The target is a putative pterin-4-alpha-carbinolamine dehydratase.

Target sequence: MNTLNNQPCEACRADAPEVSEQEKESLFPQIPEWIQVEEDGVEKLQRHFSFRNFEQALAFTNQVGQLAEREGHHPAILTEYGKVTVTWWTHKINGLHRNDFICAAKTDTLLDQ

Starting binder: SPNTRYFIYVDGTRYEYVRRGALRYAVSRAGEVVVFPADDREDDATVARRYLTAYAAEKRRLQ

The two are predicted to dock like this:
């Protein structure tokens, strides 16, 4: 059962700690299709989504953008023919906050629509 | 990408997965190594997760 997708994003102070490795053990099972990537020491959550064509990929991209606006938290979105890569992290802390896991879980729910 | 590292959490364990030419493997912090194949139809994360999930299940059975 994934409870993250029902939670609102919370305010994040610039001095908020990154999620701990212990917290990740309970969070990642709720978003099992997502991986952690590390770019220049910055940890991020990433998932690739596949579609039949560019039009469907672009439609999904717009859904992610709308989610980001509703949550007040924004990802990187890379749209290619038949593929969308969504990457969540918290710029303010240069790493992962609980909000990133919440938004990853909500991104997954867009596939049900 | 040489500047990007990739991690998968399976059964509470973090694995880093790496590509070395045709060889792909995932390594836990404890040094456990799981080798997995390339697959032209699936990304490395998907294949790694399948193999790591099977590995984790076997570990649990043996405990």
């Amino acid at each position: 059962m994934n409870t993250l997708n029902n939670q609102p994003c919370e305010a994040c102070r610039a001095d908020a700690p990154e999620v701990s490795e212990q917290e990740k053990e309970s969070l990642f099972p709720q978003i099992p299709e997502w991986i952690q990537v590390e770019e220049d020491g910055v940890e991020k959550l990433q998932r690739h989504f596949s579609f039949r064509n560019f039009e469907q990929a672009l439609a999904f991209t717009n859904q992610v953008g709308q989610l980001a606006e509703r949550e007040g938290h924004h990802p990187a979105i890379l749209t290619e023919y038949g593929k969308v890569t969504v990457t969540w992290w918290t710029h303010k802390i240069n790493g992962l906050h609980r909000n990133d896991f919440i938004c990853a879980a909500k991104t997954d729910t867009l596939l049900d629509q | 990408s040489p500047n990007t590292r990739y991690f998968i959490y399976v059964d509470g364990t973090r694995y880093e997965y790496v590509r070395r030419g045709a060889l792909r493997y995932a390594v836990s912090r404890a040094g456990e190594v799981v080798v997995f194949p390339a697959d032209d139809r699936e990304d490395d994360a998907t294949v790694a997760r399948r193999y790591l999930t099977a590995y984790a299940a076997e570990k649990r059975r043996l405990q």

All structures and effects on binding described here are computed, and none has been tested by experiment.

The first variant, Y17D+R49F, has a strongly negative predicted effect relative to the starting binder, which serves as the template until a variant improves on it. In the template, helix residue R49 forms a salt bridge with target E33 and hydrogen-bonds to the backbone of target P32 and E33, while Y17 grazes target I35. The variant cannot be placed reliably on the target. Phenylalanine cannot supply arginine's polar bonds, but either swap could be responsible.

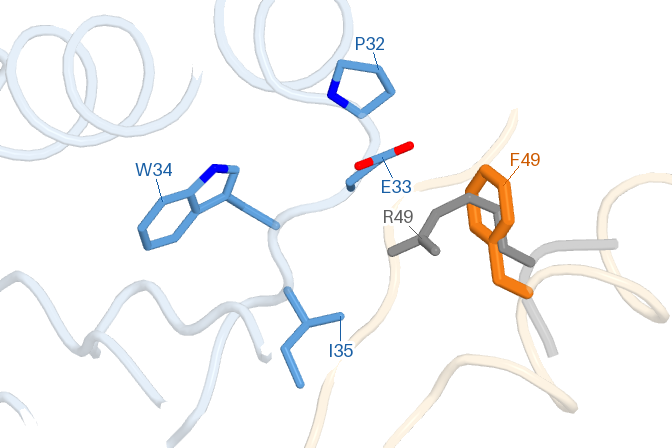
R49F beside target P32, E33, W34 and I35, with the old side chain gray, the new one orange and target residues blue. Only one of the repeated predictions is pictured each time, with dashes for its possible hydrogen bonds; the text follows the consensus of the predictions, so the two can differ.

With R5Y, the modelled interface deteriorates sharply. R5 lies in the binder's first strand, where it pairs with target E38 through both a backbone hydrogen bond and a salt bridge. Tyrosine leaves no dependable binding arrangement, suggesting that a neutral ring is a poor substitute for a flexible, positive side chain beside this glutamate.

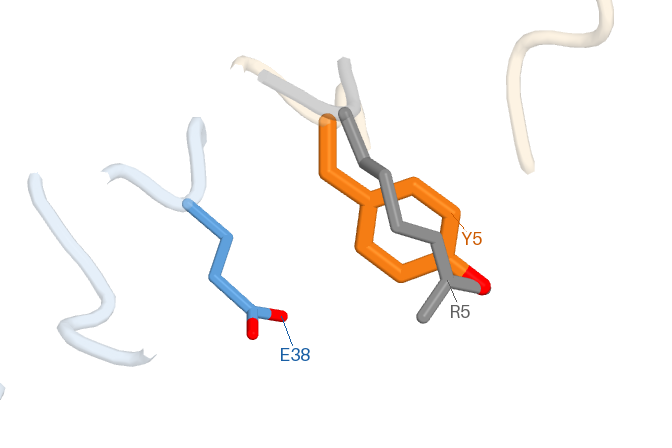
R5Y next to target E38.

I8M+D43E has a positive predicted effect and becomes the template. In the first strand, M8 makes less contact with target I35 than isoleucine does, while binder Y17 now rests against it. Loop residue 43 stays against target H48 and gains a salt bridge to target K83. Glutamate's extra methylene plausibly supplies the reach, although the two swaps are not separated here.

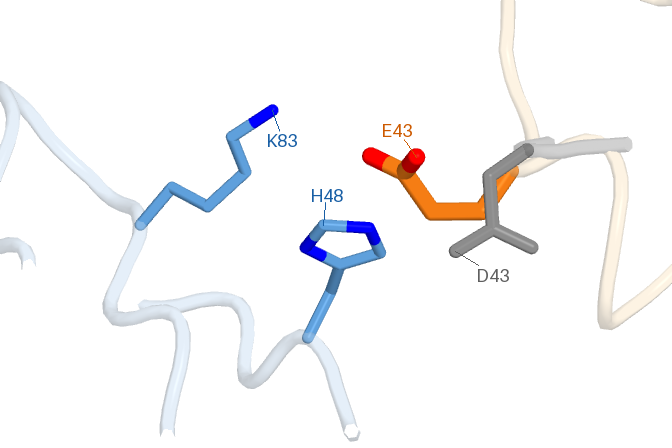
D43E with target H48 and K83.

L23Y+E43D leaves the modelled interface about as good as before and is not retained. Position 23, in the third strand, has no lasting target contact with either side chain. D43 still meets target H48, but the bridge to target K83 and the packing of Y17 against target I35 disappear. Either these contacts are worth little here, or Y23 compensates indirectly.

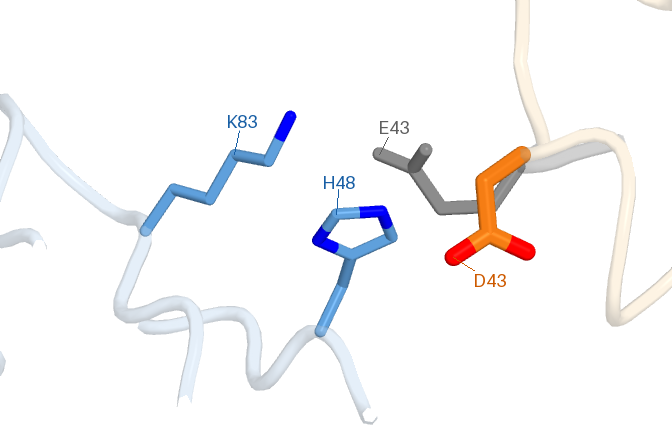
E43D with target H48 and K83.

The modelled interface improves with S1N+R24I, and both swaps enter the template. At the binder's N terminus, N1 brushes target E39, whereas serine has no stable contact. Third-strand position 24 engages the target in neither form, and Y17 eases away from target I35. These small changes do not explain the gain.

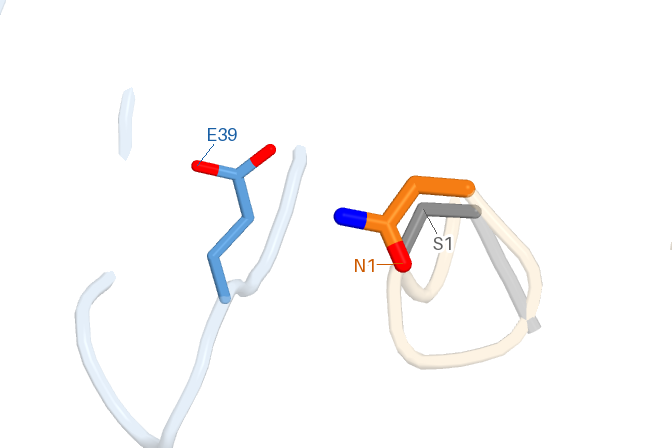
S1N near target E39.

For Y6R+L23F, the predicted effect is neutral, so the template stands. First-strand Y6 lies against target V37, whereas R6 leans on target I35, which loses its contact with binder A45. Position 23 remains out of steady contact. Arginine's long aliphatic stem may provide packing comparable to that of the ring.

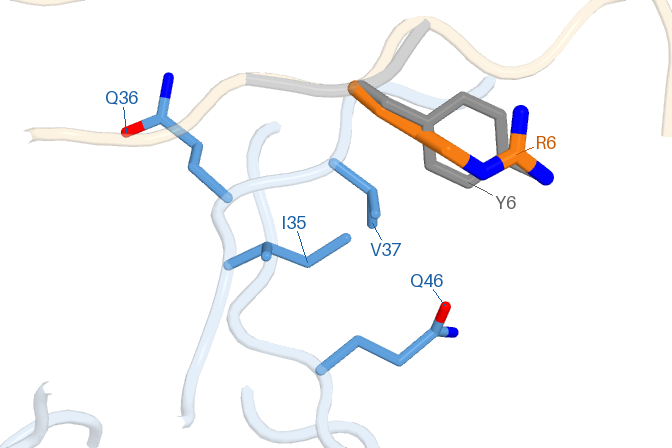
Y6R among target I35, Q36, V37 and Q46.

R5N+R14S causes a large deterioration of the modelled interface. N5 keeps the backbone hydrogen bond to target E38 but loses the salt bridge, and second-strand S14 gives up arginine's light touch on target E21. New hydrogen bonding between binder N3 and target D40 does not make up the difference. Each swap removes a positive charge near a target glutamate, so both may contribute.

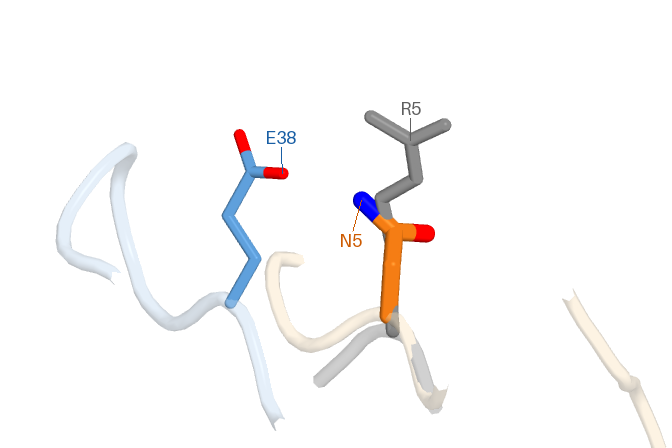
R5N beside target E38.

The predicted effect of R14Q+E43D is negative. Q14 only skims target E21 and Q36, D43 keeps target H48 but loses the bridge to K83, and binder Y9 no longer packs against target Q36. Because E43D is tolerated alongside L23Y, the loss of R14 may matter more, though this pairing cannot establish that.

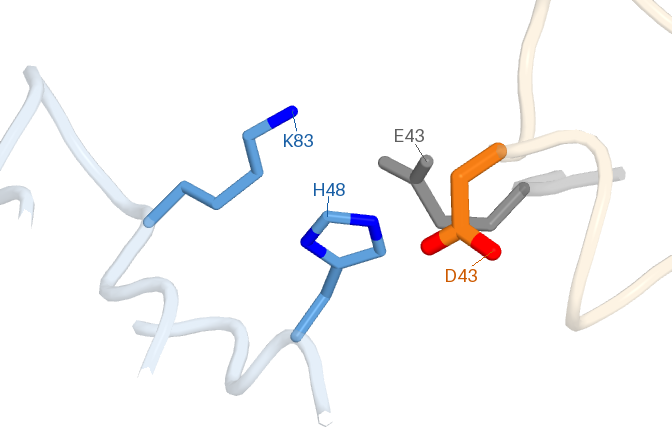
E43D alongside target H48 and K83.

With E43D+A45K, the predicted effect is strongly negative. In the template, helix residue A45 sits against target I35. Lysine preserves that contact and adds a hydrogen bond to the backbone of target E33, but D43 has no steady hold on target H48 or K83. Since D43 reaches H48 in earlier designs, the bulkier lysine may be displacing the neighboring loop.

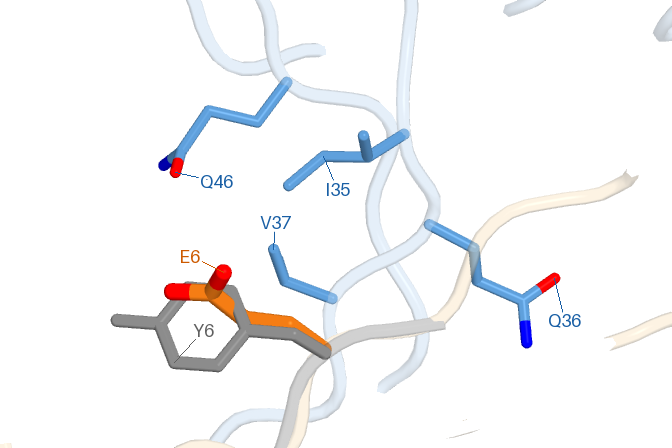

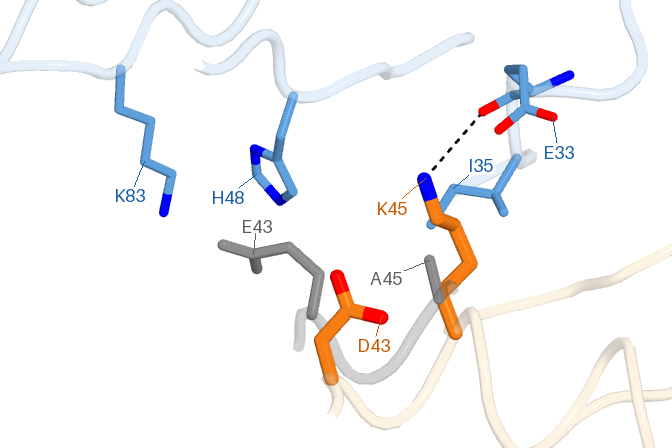

Y17V+E43S makes the modelled interface deteriorate markedly. Second-strand V17 loses tyrosine's faint contact with target I35, against which binder M8 now settles. The short, neutral S43 engages neither target H48 nor K83, and the bridge from R5 to target E38 also opens. Shortening both side chains may loosen the fit beyond their own sites.

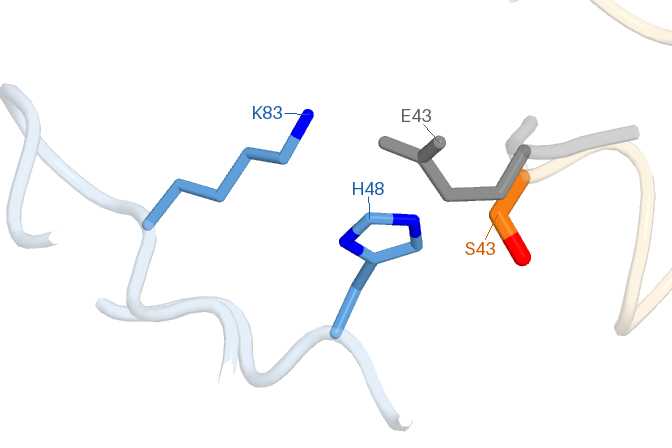
E43S with target H48 and K83.

R14E alone has a large negative predicted effect. Where arginine lightly touches target E21, glutamate brings a like charge close to it, and binder Y9 loses its packing against target Q36. Repulsion is the likely cause. A preference for positive charge here also fits the setbacks in variants carrying serine or glutamine.

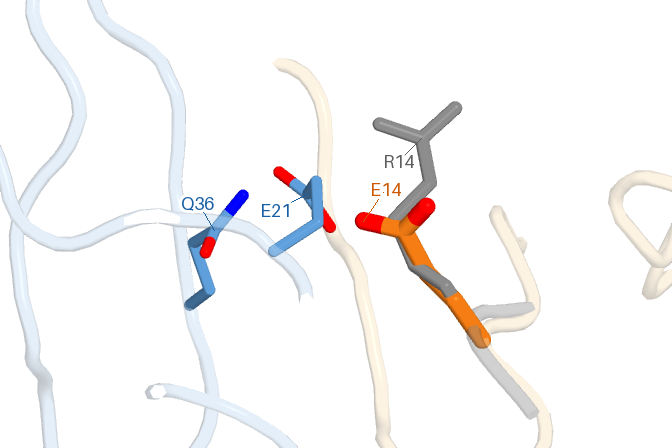
R14E near target E21 and Q36.

The modelled interface deteriorates severely with Y6G. The swap removes the ring that covers target V37, and the binder's placement becomes uncertain. Variants with arginine or glutamate here hold up, so the ring itself seems dispensable. More probably, glycine offers no side-chain packing and is too flexible to keep the strand aligned with the target.

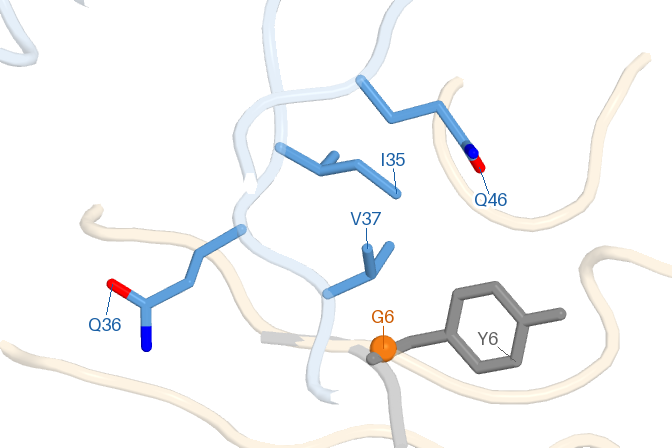
Y6G, laid onto the earlier design's pose, with target I35, Q36, V37 and Q46.

A45G has a negative predicted effect. Alanine's methyl group rests on target I35, and glycine retains no stable contact. Losing this small hydrophobic patch could account for the result, as could glycine's tendency to destabilize a helix.

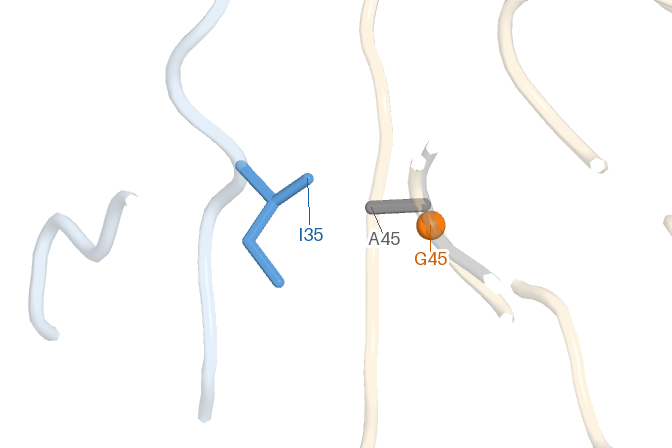
A45G beside target I35.

V33R improves the modelled interface and joins the template. Neither valine nor arginine at this fourth-strand position makes a persistent target contact, so the contacts offer no explanation. Longer-range attraction to the glutamate-rich site is one possibility, consistent with the lack of gain in the variant carrying neutral glutamine.

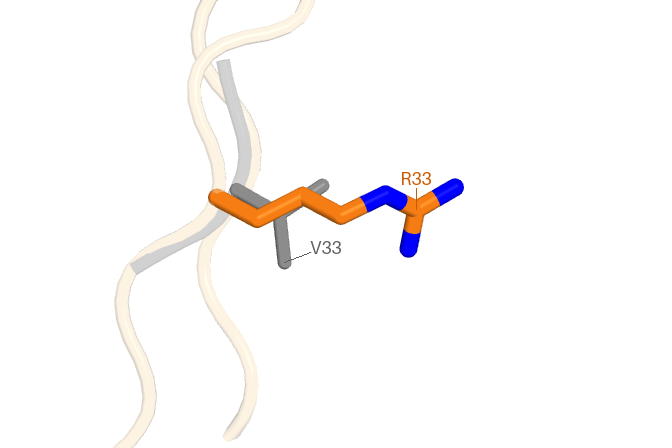
V33R, with no target residue close enough to be drawn.

F7Y produces essentially no predicted change and is not carried forward. Both rings lie against target Q36, and the first strand's backbone hydrogen bond to that residue persists, so the hydroxyl appears to add little. The salt bridge between R5 and target E38 is lost without evident cost.

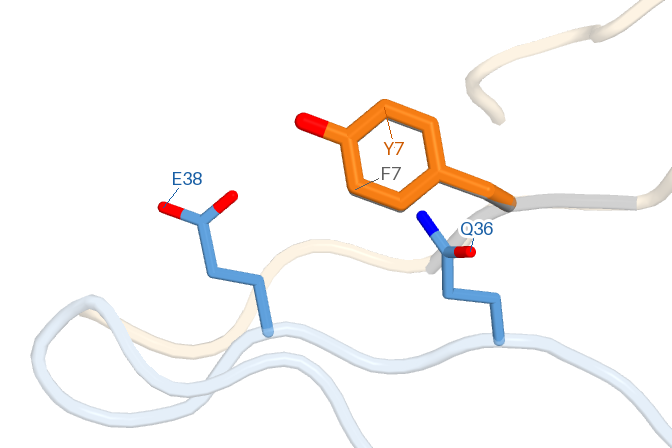
F7Y with target Q36 and E38.

For R5N on its own, the predicted effect is negative. Asparagine preserves the backbone bond to target E38 but loses arginine's packing and salt bridge there, and binder T4 slips off target V37. Given that F7Y tolerates losing the bridge, arginine's value probably lies in its length and packing as well as its charge.

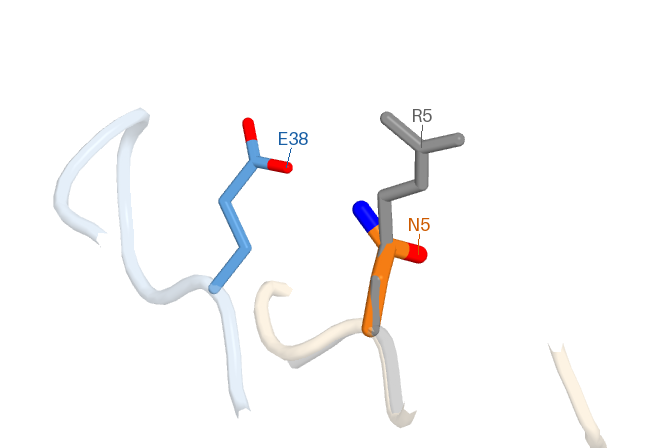
R5N and target E38.

The best design overall carries S1N+I8M+R24I+V33R+D43E. Its interface is modelled with confidence and is greatly improved over that of the starting binder.

Final binder: NPNTRYFMYVDGTRYEYVRRGALIYAVSRAGERVVFPADDREEDATVARRYLTAYAAEKRRLQ

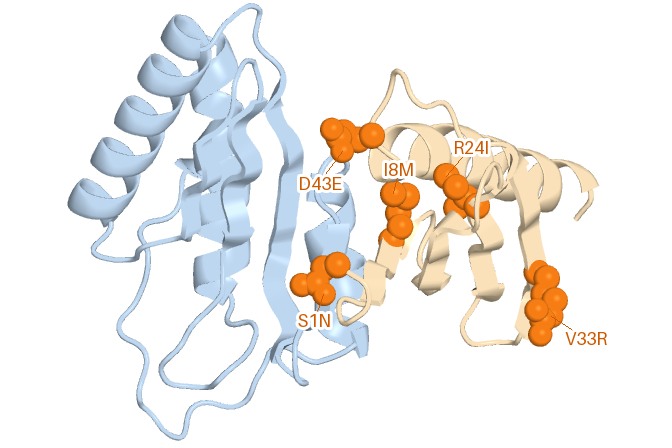
The final complex, with the target pale blue, the binder pale orange and side chains that differ from the start as orange spheres.

The predictions favor a binder whose first strand pairs with the target backbone at Q36 and E38. Along this stretch, T4 meets target V37 and E39, position 5 does best as arginine, position 6 accepts varied side chains, and position 7 takes phenylalanine or tyrosine. Y9, never varied, hydrogen-bonds to target E21 and lies against target K24, F28 and Q36.

Around the strand, the favored design places R14 and R29 near target E21, R49 against target P32 and E33, and a small alanine at 45 on target I35. Glutamate at 43 reaches target H48 and K83, though its benefit is never isolated, and arginine at binder position 33 helps without steady contact. The predictions argue against glycine at 6 or 45, negative charge at 14, and tyrosine or asparagine at 5. Paired swaps also suggest avoiding lysine at 45, serine at 43, and the removal of Y17 or R49.